# Substitutions in a minibinder against Chlamydia trachomatis CT_736

The binder covered a surface of loops on the UPF0098 protein CT_736 from Chlamydia trachomatis serovar D, comprising a largely nonpolar patch and a neighboring acidic stretch. All structures and outcomes described here were computed, and none was measured experimentally.

Target sequence: MQLTSQAFSYGRPIPKKYSCQGVGISPPLSFSDVPREAKSLVLIVEDPDVPPSVREDGLWIHWIVYNLSPVVSNLAEGAQIFAVQGLNTAGEIGYCPPCPPDAKHRYYFYAYALDVVLSDEEGVTKEQLLEAMDGHIIATAELMGTYEKD

Starting binder, 85 residues: SKEYKKIVARLTRLYVDGDMKEVNKLVEKITKENLAKAVKLLHRKVSKIDLDSPLLNENEKGGIAIYKILKKKVAEELGSIDLNQ

Here is the predicted structure of the unmutated complex.
Amino acid sequence: MQLTSQAFSYGRPIPKKYSCQGVGISPPLSFSDVPREAKSLVLIVEDPDVPPSVREDGLWIHWIVYNLSPVVSNLAEGAQIFAVQGLNTAGEIGYCPPCPPDAKHRYYFYAYALDVVLSDEEGVTKEQLLEAMDGHIIATAELMGTYEKD
Amino acid sequence: SKEYKKIVARLTRLYVDGDMKEVNKLVEKITKENLAKAVKLLHRKVSKIDLDSPLLNENEKGGIAIYKILKKKVAEELGSIDLNQ
């Protein structure tokens, strides 16, 4: 399974358009080689480079999407999500754009293929989602981009 | 939790998966209150979509289809609802 973007390659800068210094819409994403046995897809976007003074765990969750049909091969930039979305670290549902206050941060986009469909309850946290996914992950993929404010 | 949001997500996924029997069962069971709320939610989401875009993914196509199905059910059972809120 692969997760890619037409807007940036692995390890390259995320365009300003998808950050707090631009429009702040979600970047385009593509899923490929999804296992035929998959029943749902999960997307988690996170920044592990948050200073401990801002957050003790050093982690900011930017986007959670789950119960996406495995036949979905792409999300265009700014896509409307009709699947289920979880809570980002700002306490909101949906995409939170990169806005690193201090340095260049890494933004990891994780895709998971599951052999189940999870609860359709909106607004779960990453921790709750990982617990629900335990024992059901049949494939994973990773994409990473960087961002630094001007 | 908000039941109408779960219904929209479930209907959309079932539609994209091609399970029209389960779509029809869930549509038949929806309460009038949840139907009205679901259509208002879908109207708000669909209004942000360029319906002619060649870039629409299956989740968006499914959401648009469910909006049309539920909107027809509203017309049959409730008459009209205010979609501007």

In the starting model, binder residues T12, L42, K45, V46, I49, N59 and E60 surrounded target F82. On binder helix 1, K5, K6 and R13 formed salt bridges with target E122, E121 and D120, respectively. Each design was made from, and compared with, the best one so far, termed the reference.

## Design 1: S1Y/R10N

S1Y/R10N likely disfavored complex formation strongly. Binder position 1 had no stable target contact as either residue. In helix 1, N10 hydrogen-bonded to target D120, which R10 had only grazed, but binder R13 lost its salt bridge to that aspartate. Removing positive charge beside the acidic loop may have contributed, although neither substitution was tested alone.

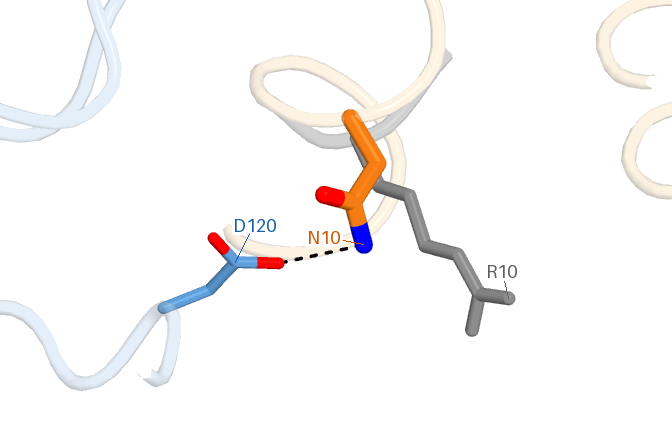
R10N beside target D120, with the old side chain in gray, the new one in orange and the target in blue. In every panel, a dashed line is a polar contact in that particular model; the text goes by what most predictions agree on, which may be fewer bonds.

## Design 2: A9Y

A9Y gave a predicted gain in affinity and became the reference. The helix 1 alanine had scarcely reached the target, whereas tyrosine lay against target F82, A83 and V84 and hydrogen-bonded to E122. The ring probably filled unused space over the nonpolar patch, outweighing the loss of the salt bridge between binder R13 and target D120.

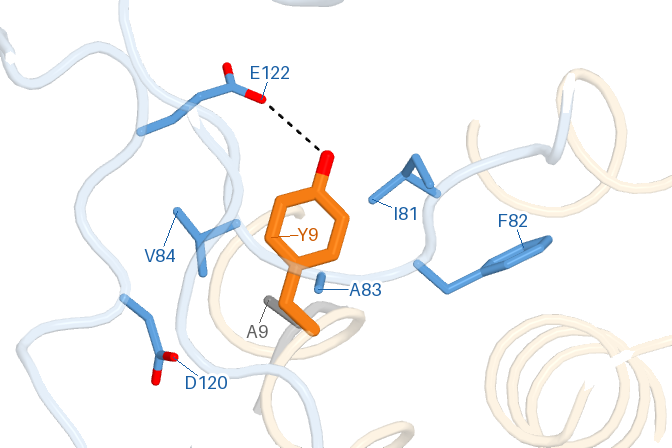
A9Y with target I81, F82, A83, V84, D120 and E122.

## Design 3: V8I

Swapping in V8I left predicted binding about the same, and the reference was kept. Neither side chain at this helix 1 position made lasting contact with the target. Binder R13 regained its salt bridge to target D120 without evident benefit.

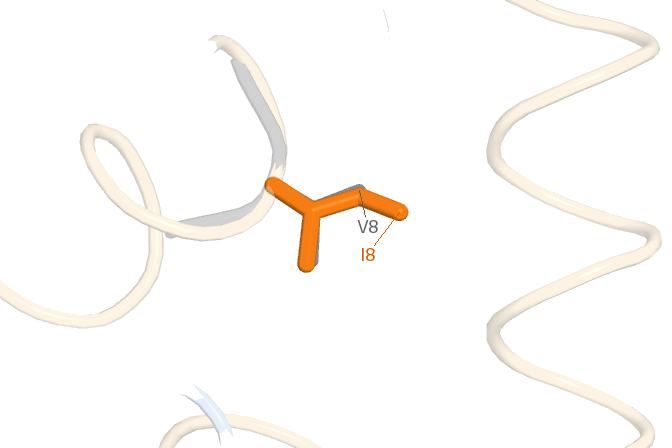
V8I, with no target residue near enough to be drawn.

## Design 4: V16A/D17L/D52N/N57D

V16A/D17L/D52N/N57D likely favored complex formation slightly, and all four substitutions were carried forward. In helix 1, A16 largely withdrew from target S69 and V71, while L17 exchanged a hydrogen bond to target S69 for nonpolar contact with P70. Binder loop position 52 remained off the interface. D57, also in a loop, stayed against target N74 and L75 and added a hydrogen bond to the A76 backbone, an interaction suited to a carboxylate. The small gain could not be assigned to any one change.

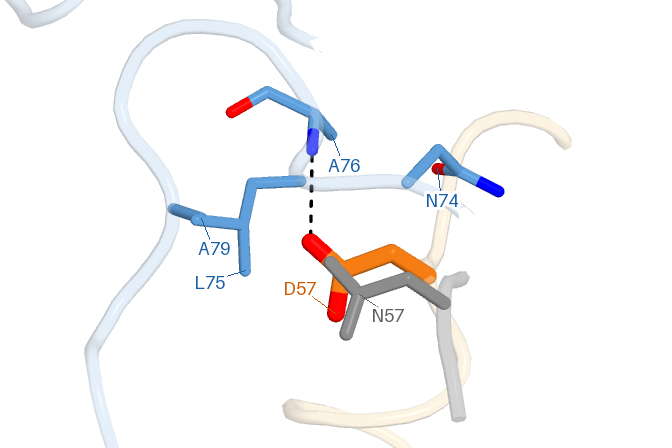
N57D with target N74, L75, A76 and A79.

## Design 5: L17S/N59L/K68E/A75P

The prediction for L17S/N59L/K68E/A75P was a large loss in affinity. In helix 4, N59 had hydrogen-bonded to the backbone of target Q80 and F82. Leucine touched target V72, I81 and F82, but its side chain could not replace those bonds. Binder S17 traded contact with target P70 for a hydrogen bond to S69, and binder positions 68 and 75 stayed off the interface. The lost backbone bonds were a plausible cause, as was distortion of helix 4 by proline.

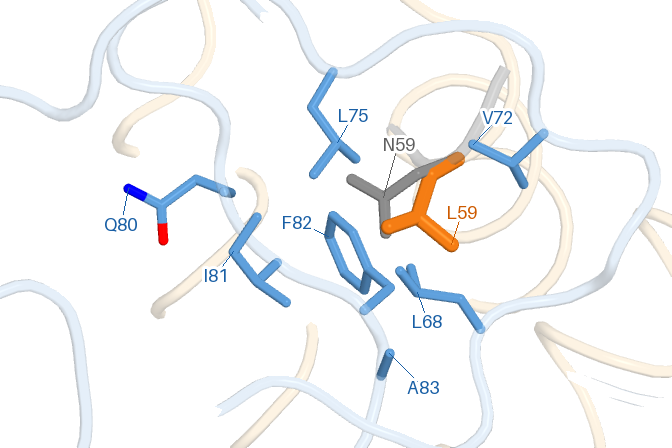
N59L with target L68, V72, L75 and Q80 to A83.

## Design 6: K45M

With K45M swapped in, the binder was predicted to bind about equally well, and the substitution was not retained. This helix 3 residue lost its hydrogen bond to the backbone of target I81 but still rested against F82. Methionine probably stood in for the aliphatic part of lysine.

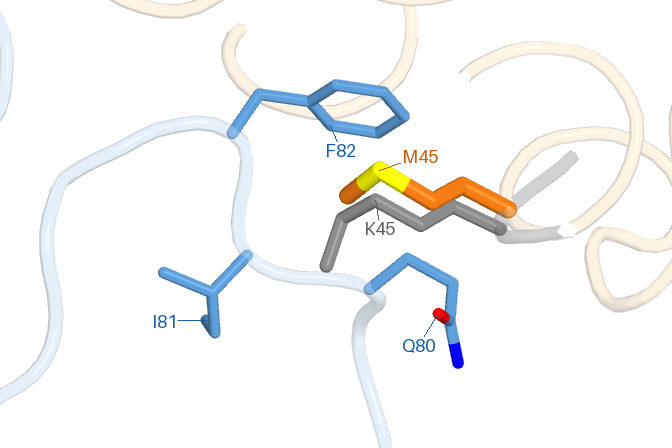
K45M with target Q80, I81 and F82.

## Design 7: K48Q

K48Q likely left complex formation unaffected, so the reference stood. Lysine and glutamine at this helix 3 position both lay against target Q80, suggesting that the contact did not need a positive charge.

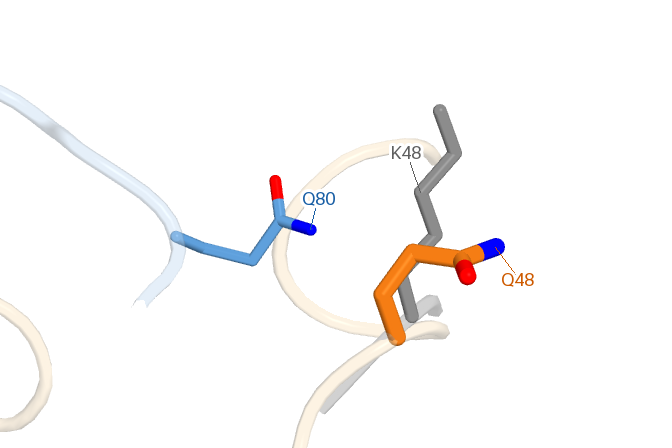
K48Q beside target Q80.

## Design 8: K5L/Y9A/R10K/N59L

K5L/Y9A/R10K/N59L gave a large predicted loss in affinity. The binder could not be placed reliably on the target, so its new contacts were unknown. In the reference, binder K5 had paired with target E122, binder Y9 had covered the nonpolar patch, and binder N59 had bonded to the target backbone, while R10 was peripheral. Removing several interactions together probably explained the result.

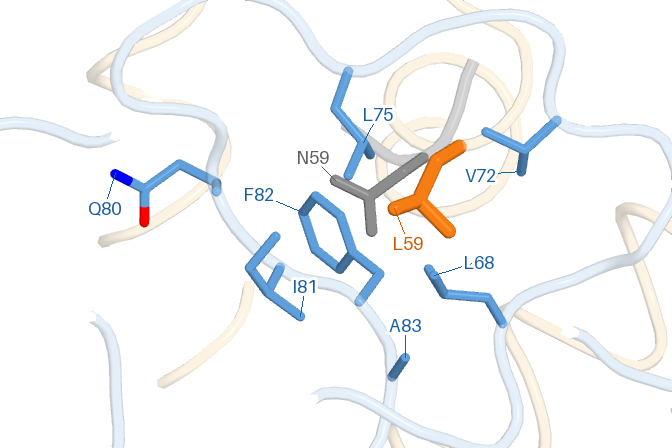
N59L shown with target L68, V72, L75 and Q80 to A83.

## Design 9: V46F

Introducing V46F was predicted to make the binder much weaker. In the reference, this helix 3 valine only brushed target F82. Phenylalanine made fuller contact, but binder I49 lost its contact with target F82, as did binder K48 with target Q80. The larger ring seemed to crowd out its neighbors at a site that was already filled.

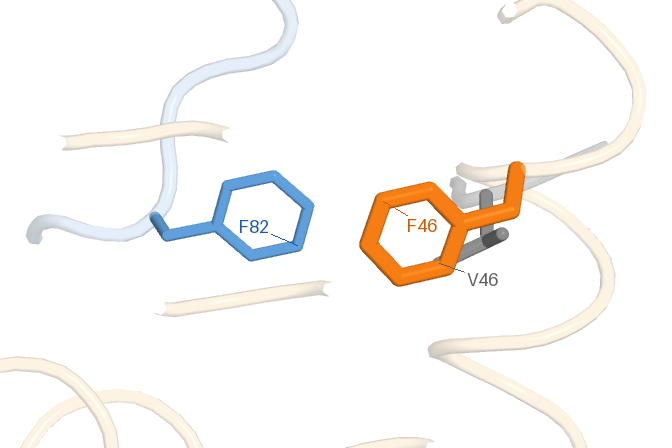
V46F beside target F82.

## Design 10: K45F/I49Y

K45F/I49Y likely disfavored complex formation by a wide margin. Binder K45 in helix 3 and I49 in the following loop had both lain against target F82. Two aromatic side chains may have been too bulky there, but the modelled complex was too uncertain to show their contacts.

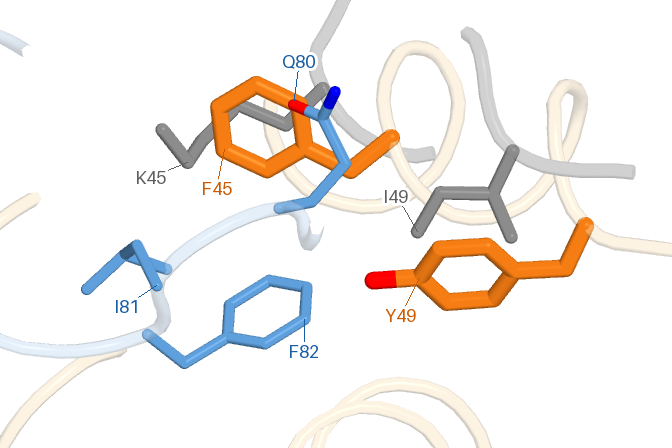
K45F/I49Y with target Q80, I81 and F82.

## Design 11: S1K/R13N

For S1K/R13N, the expected effect was a large loss in affinity. In helix 1, R13 had lain against target V117 and formed a salt bridge with D120, whereas the shorter asparagine only skimmed the surface. The terminal K1 paired with target E121, but binder K6 lost that same partner. The added lysine thus appeared to replace an existing interaction without compensating for the arginine, although the two effects were not separated.

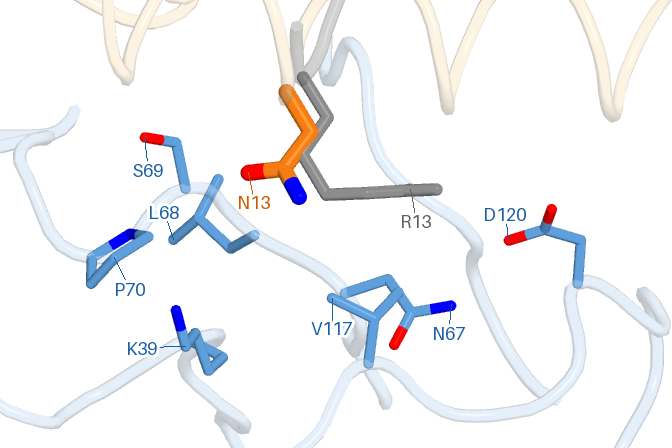
R13N with target K39, N67 to P70, V117 and D120.

## Design 12: V8I/E60Q

Swapping in V8I/E60Q produced a stronger predicted binder, which became the reference. I8 remained off the interface. In helix 4, Q60 touched target A79 and hydrogen-bonded to the Q80 backbone, as E60 had, while binder K5 gained packing against target E122. Because V8I had been neutral in an earlier background, E60Q was the likelier contributor. Its unchanged contacts did not explain the gain, though a neutral amide may be easier to bury against backbone than a carboxylate.

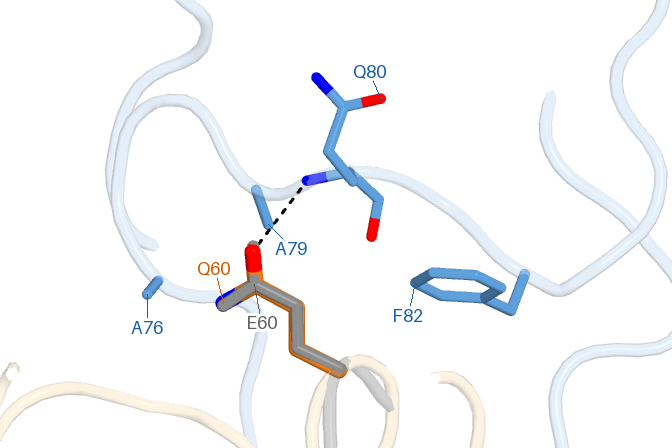
E60Q with target A76, A79, Q80 and F82.

## Design 13: Y9F/T12A/R13Y/N59W

Y9F/T12A/R13Y/N59W likely disfavored complex formation strongly. In helix 1, F9 kept its packing but lost the hydrogen bond to target E122, and A12 lost the bond to the backbone of target F82. Binder Y13 exchanged the salt bridge with target D120 for a bond to the backbone of target K39. In helix 4, W59 spread over nonpolar target residues, including L68 and I81, without the backbone bonds of asparagine. Nonpolar contact apparently could not replace these polar interactions as a group.

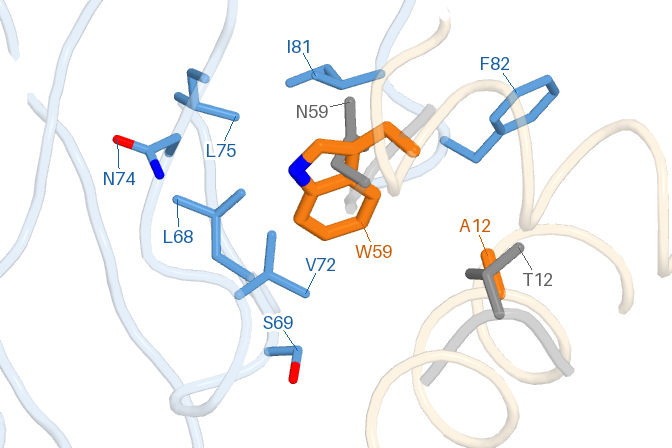
N59W and T12A with target L68, S69, V72, N74, L75, I81 and F82.

## Design 14: L17T/K48Q

L17T/K48Q made no real difference to predicted affinity and was not adopted. Binder position 17 lay at the edge of the interface, where either residue only grazed target S69. Binder Q48 added a hydrogen bond to target Q80, perhaps worth little where water could supply the same bond.

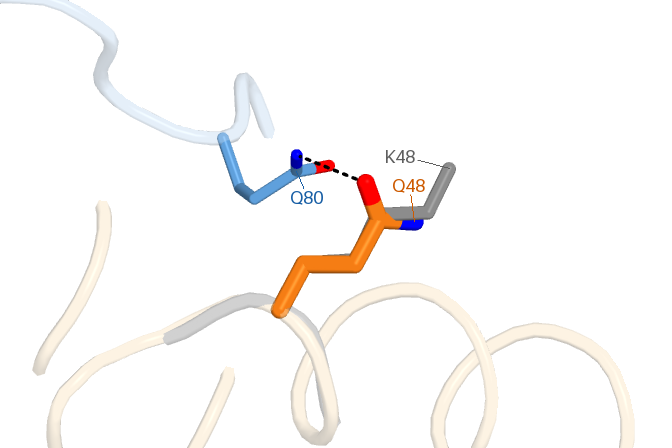
K48Q shown with target Q80.

## Design 15: Y9A

Swapping in Y9A left a weaker predicted binder. Alanine hardly reached target F82, A83, V84 and D120 and offered no hydrogen bond to E122. This reversal of design 2 supported the inference that tyrosine filled useful space between helix 1 and the target.

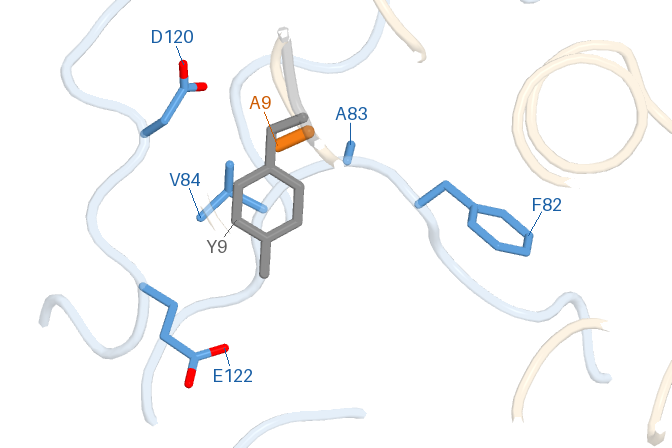
Y9A with target F82, A83, V84, D120 and E122.

## Design 16: I49K

I49K likely disfavored complex formation to a large degree. The loop isoleucine had rested on target Q80 and F82, whereas lysine found no stable partner. Binder T12 also lost its bond to the backbone of target F82. A flexible, charged side chain was probably a poor replacement for compact hydrocarbon beside that ring.

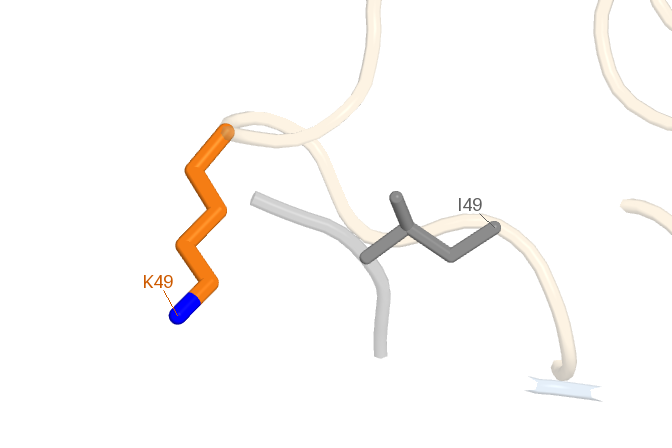
I49K, with the old binder superimposed on the new pose and no target residue near enough to be drawn.

## Design 17: P54A

The prediction for P54A was a slight loss in affinity. Neither residue at this loop position engaged the target, but nearby binder D57 lost contact with target N74 as the backbone of binder L56 bonded to it. Binder T12 also lost its bond to target F82. Proline may have helped indirectly by restraining the loop.

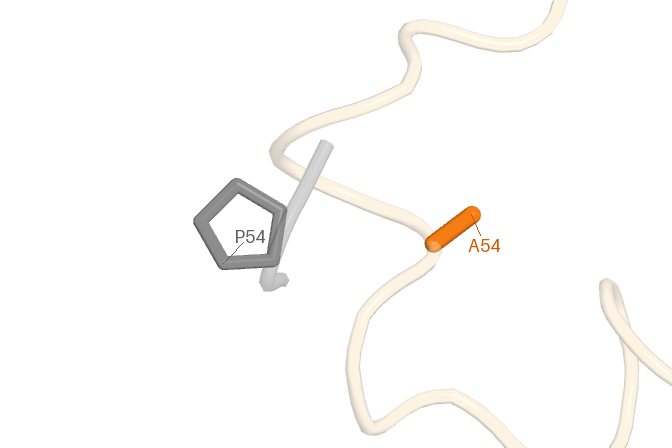
P54A, with the old binder overlaid on the new pose and no target residue within drawing range.

## Design 18: Y9A/L26E/L55T/Q60E

Introducing Y9A/L26E/L55T/Q60E was predicted to weaken binding. Binder A9 touched target A83 and D120 but lacked tyrosine's contacts with F82, V84 and E122. Position 26 in helix 2 stayed off the interface, loop position 55 still only brushed target A76, and binder E60 kept the contacts of Q60. Since Y9A alone had a comparable effect, it could account for the result, leaving the cost of Q60E unresolved.

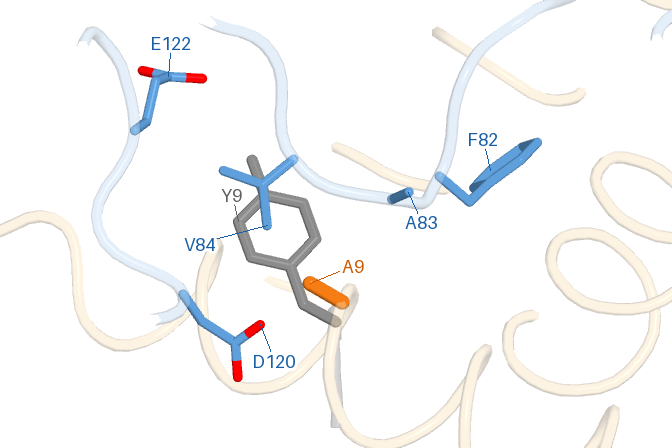
Y9A shown with target F82 to V84, D120 and E122.

## Design 19: Y9R

Y9R likely disfavored complex formation strongly. Arginine formed a salt bridge with target E122, bonded to the D120 backbone and still touched A83 and V84, but it no longer lay against F82. Binder K5 also lost its packing against target E122. Because arginine cost more than alanine had, the missing ring was probably only part of the explanation. Placing a charge over the nonpolar patch, close to binder K5, may have added a penalty.

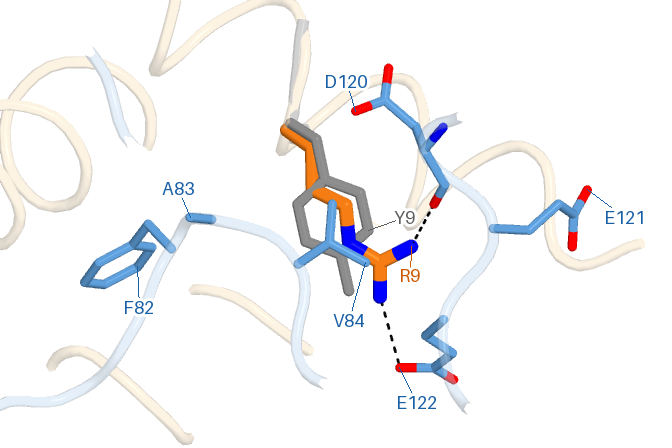
Y9R with target F82 to V84 and D120 to E122.

## Final design

Design 12 was the best overall, carrying V8I/A9Y/V16A/D17L/D52N/N57D/E60Q. It was predicted to bind far better than the starting binder, and its interface was modelled with confidence.

Final sequence: SKEYKKIIYRLTRLYALGDMKEVNKLVEKITKENLAKAVKLLHRKVSKIDLNSPLLDENQKGGIAIYKILKKKVAEELGSIDLNQ

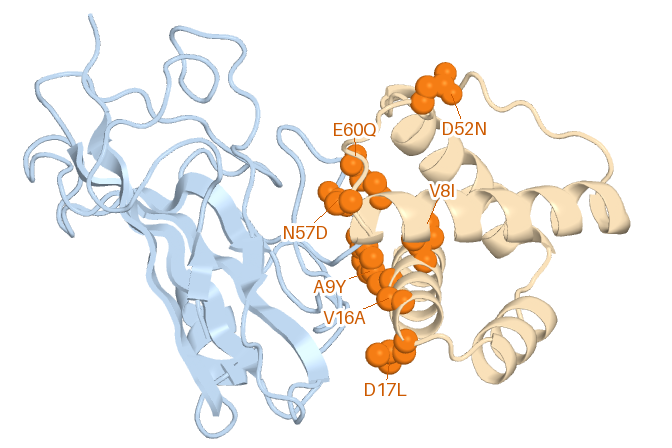
The whole final complex, with the target in pale blue, the binder in pale orange and side chains that differ from the start as orange spheres.

## What the predictions favored

The predictions favored a binder that enclosed target F82 without crowding it. The clearest preference was for tyrosine at binder position 9, with its ring over target F82 to V84 and its hydroxyl reaching E122. Binder L42, V46 and I49 supplied aliphatic side chains around the same site. Position 45 accepted lysine or methionine, and position 48 lysine or glutamine.

Around this core, the best design used T12, D57, N59 and Q60 to hydrogen-bond to the backbone of the target loops, and K2, K5, K6 and R13 to pair with target D120 to E122. Support for these positions was less direct, resting on modelled contacts and combined substitutions.

The changes to avoid were alanine or arginine at binder position 9, lysine at 49, and added aromatic bulk at 46 or at 45 and 49 together. Every design that replaced binder R13 or N59 was also predicted to bind far more weakly, though always alongside other substitutions, which argued for keeping a long basic side chain at 13 and a small amide at 59.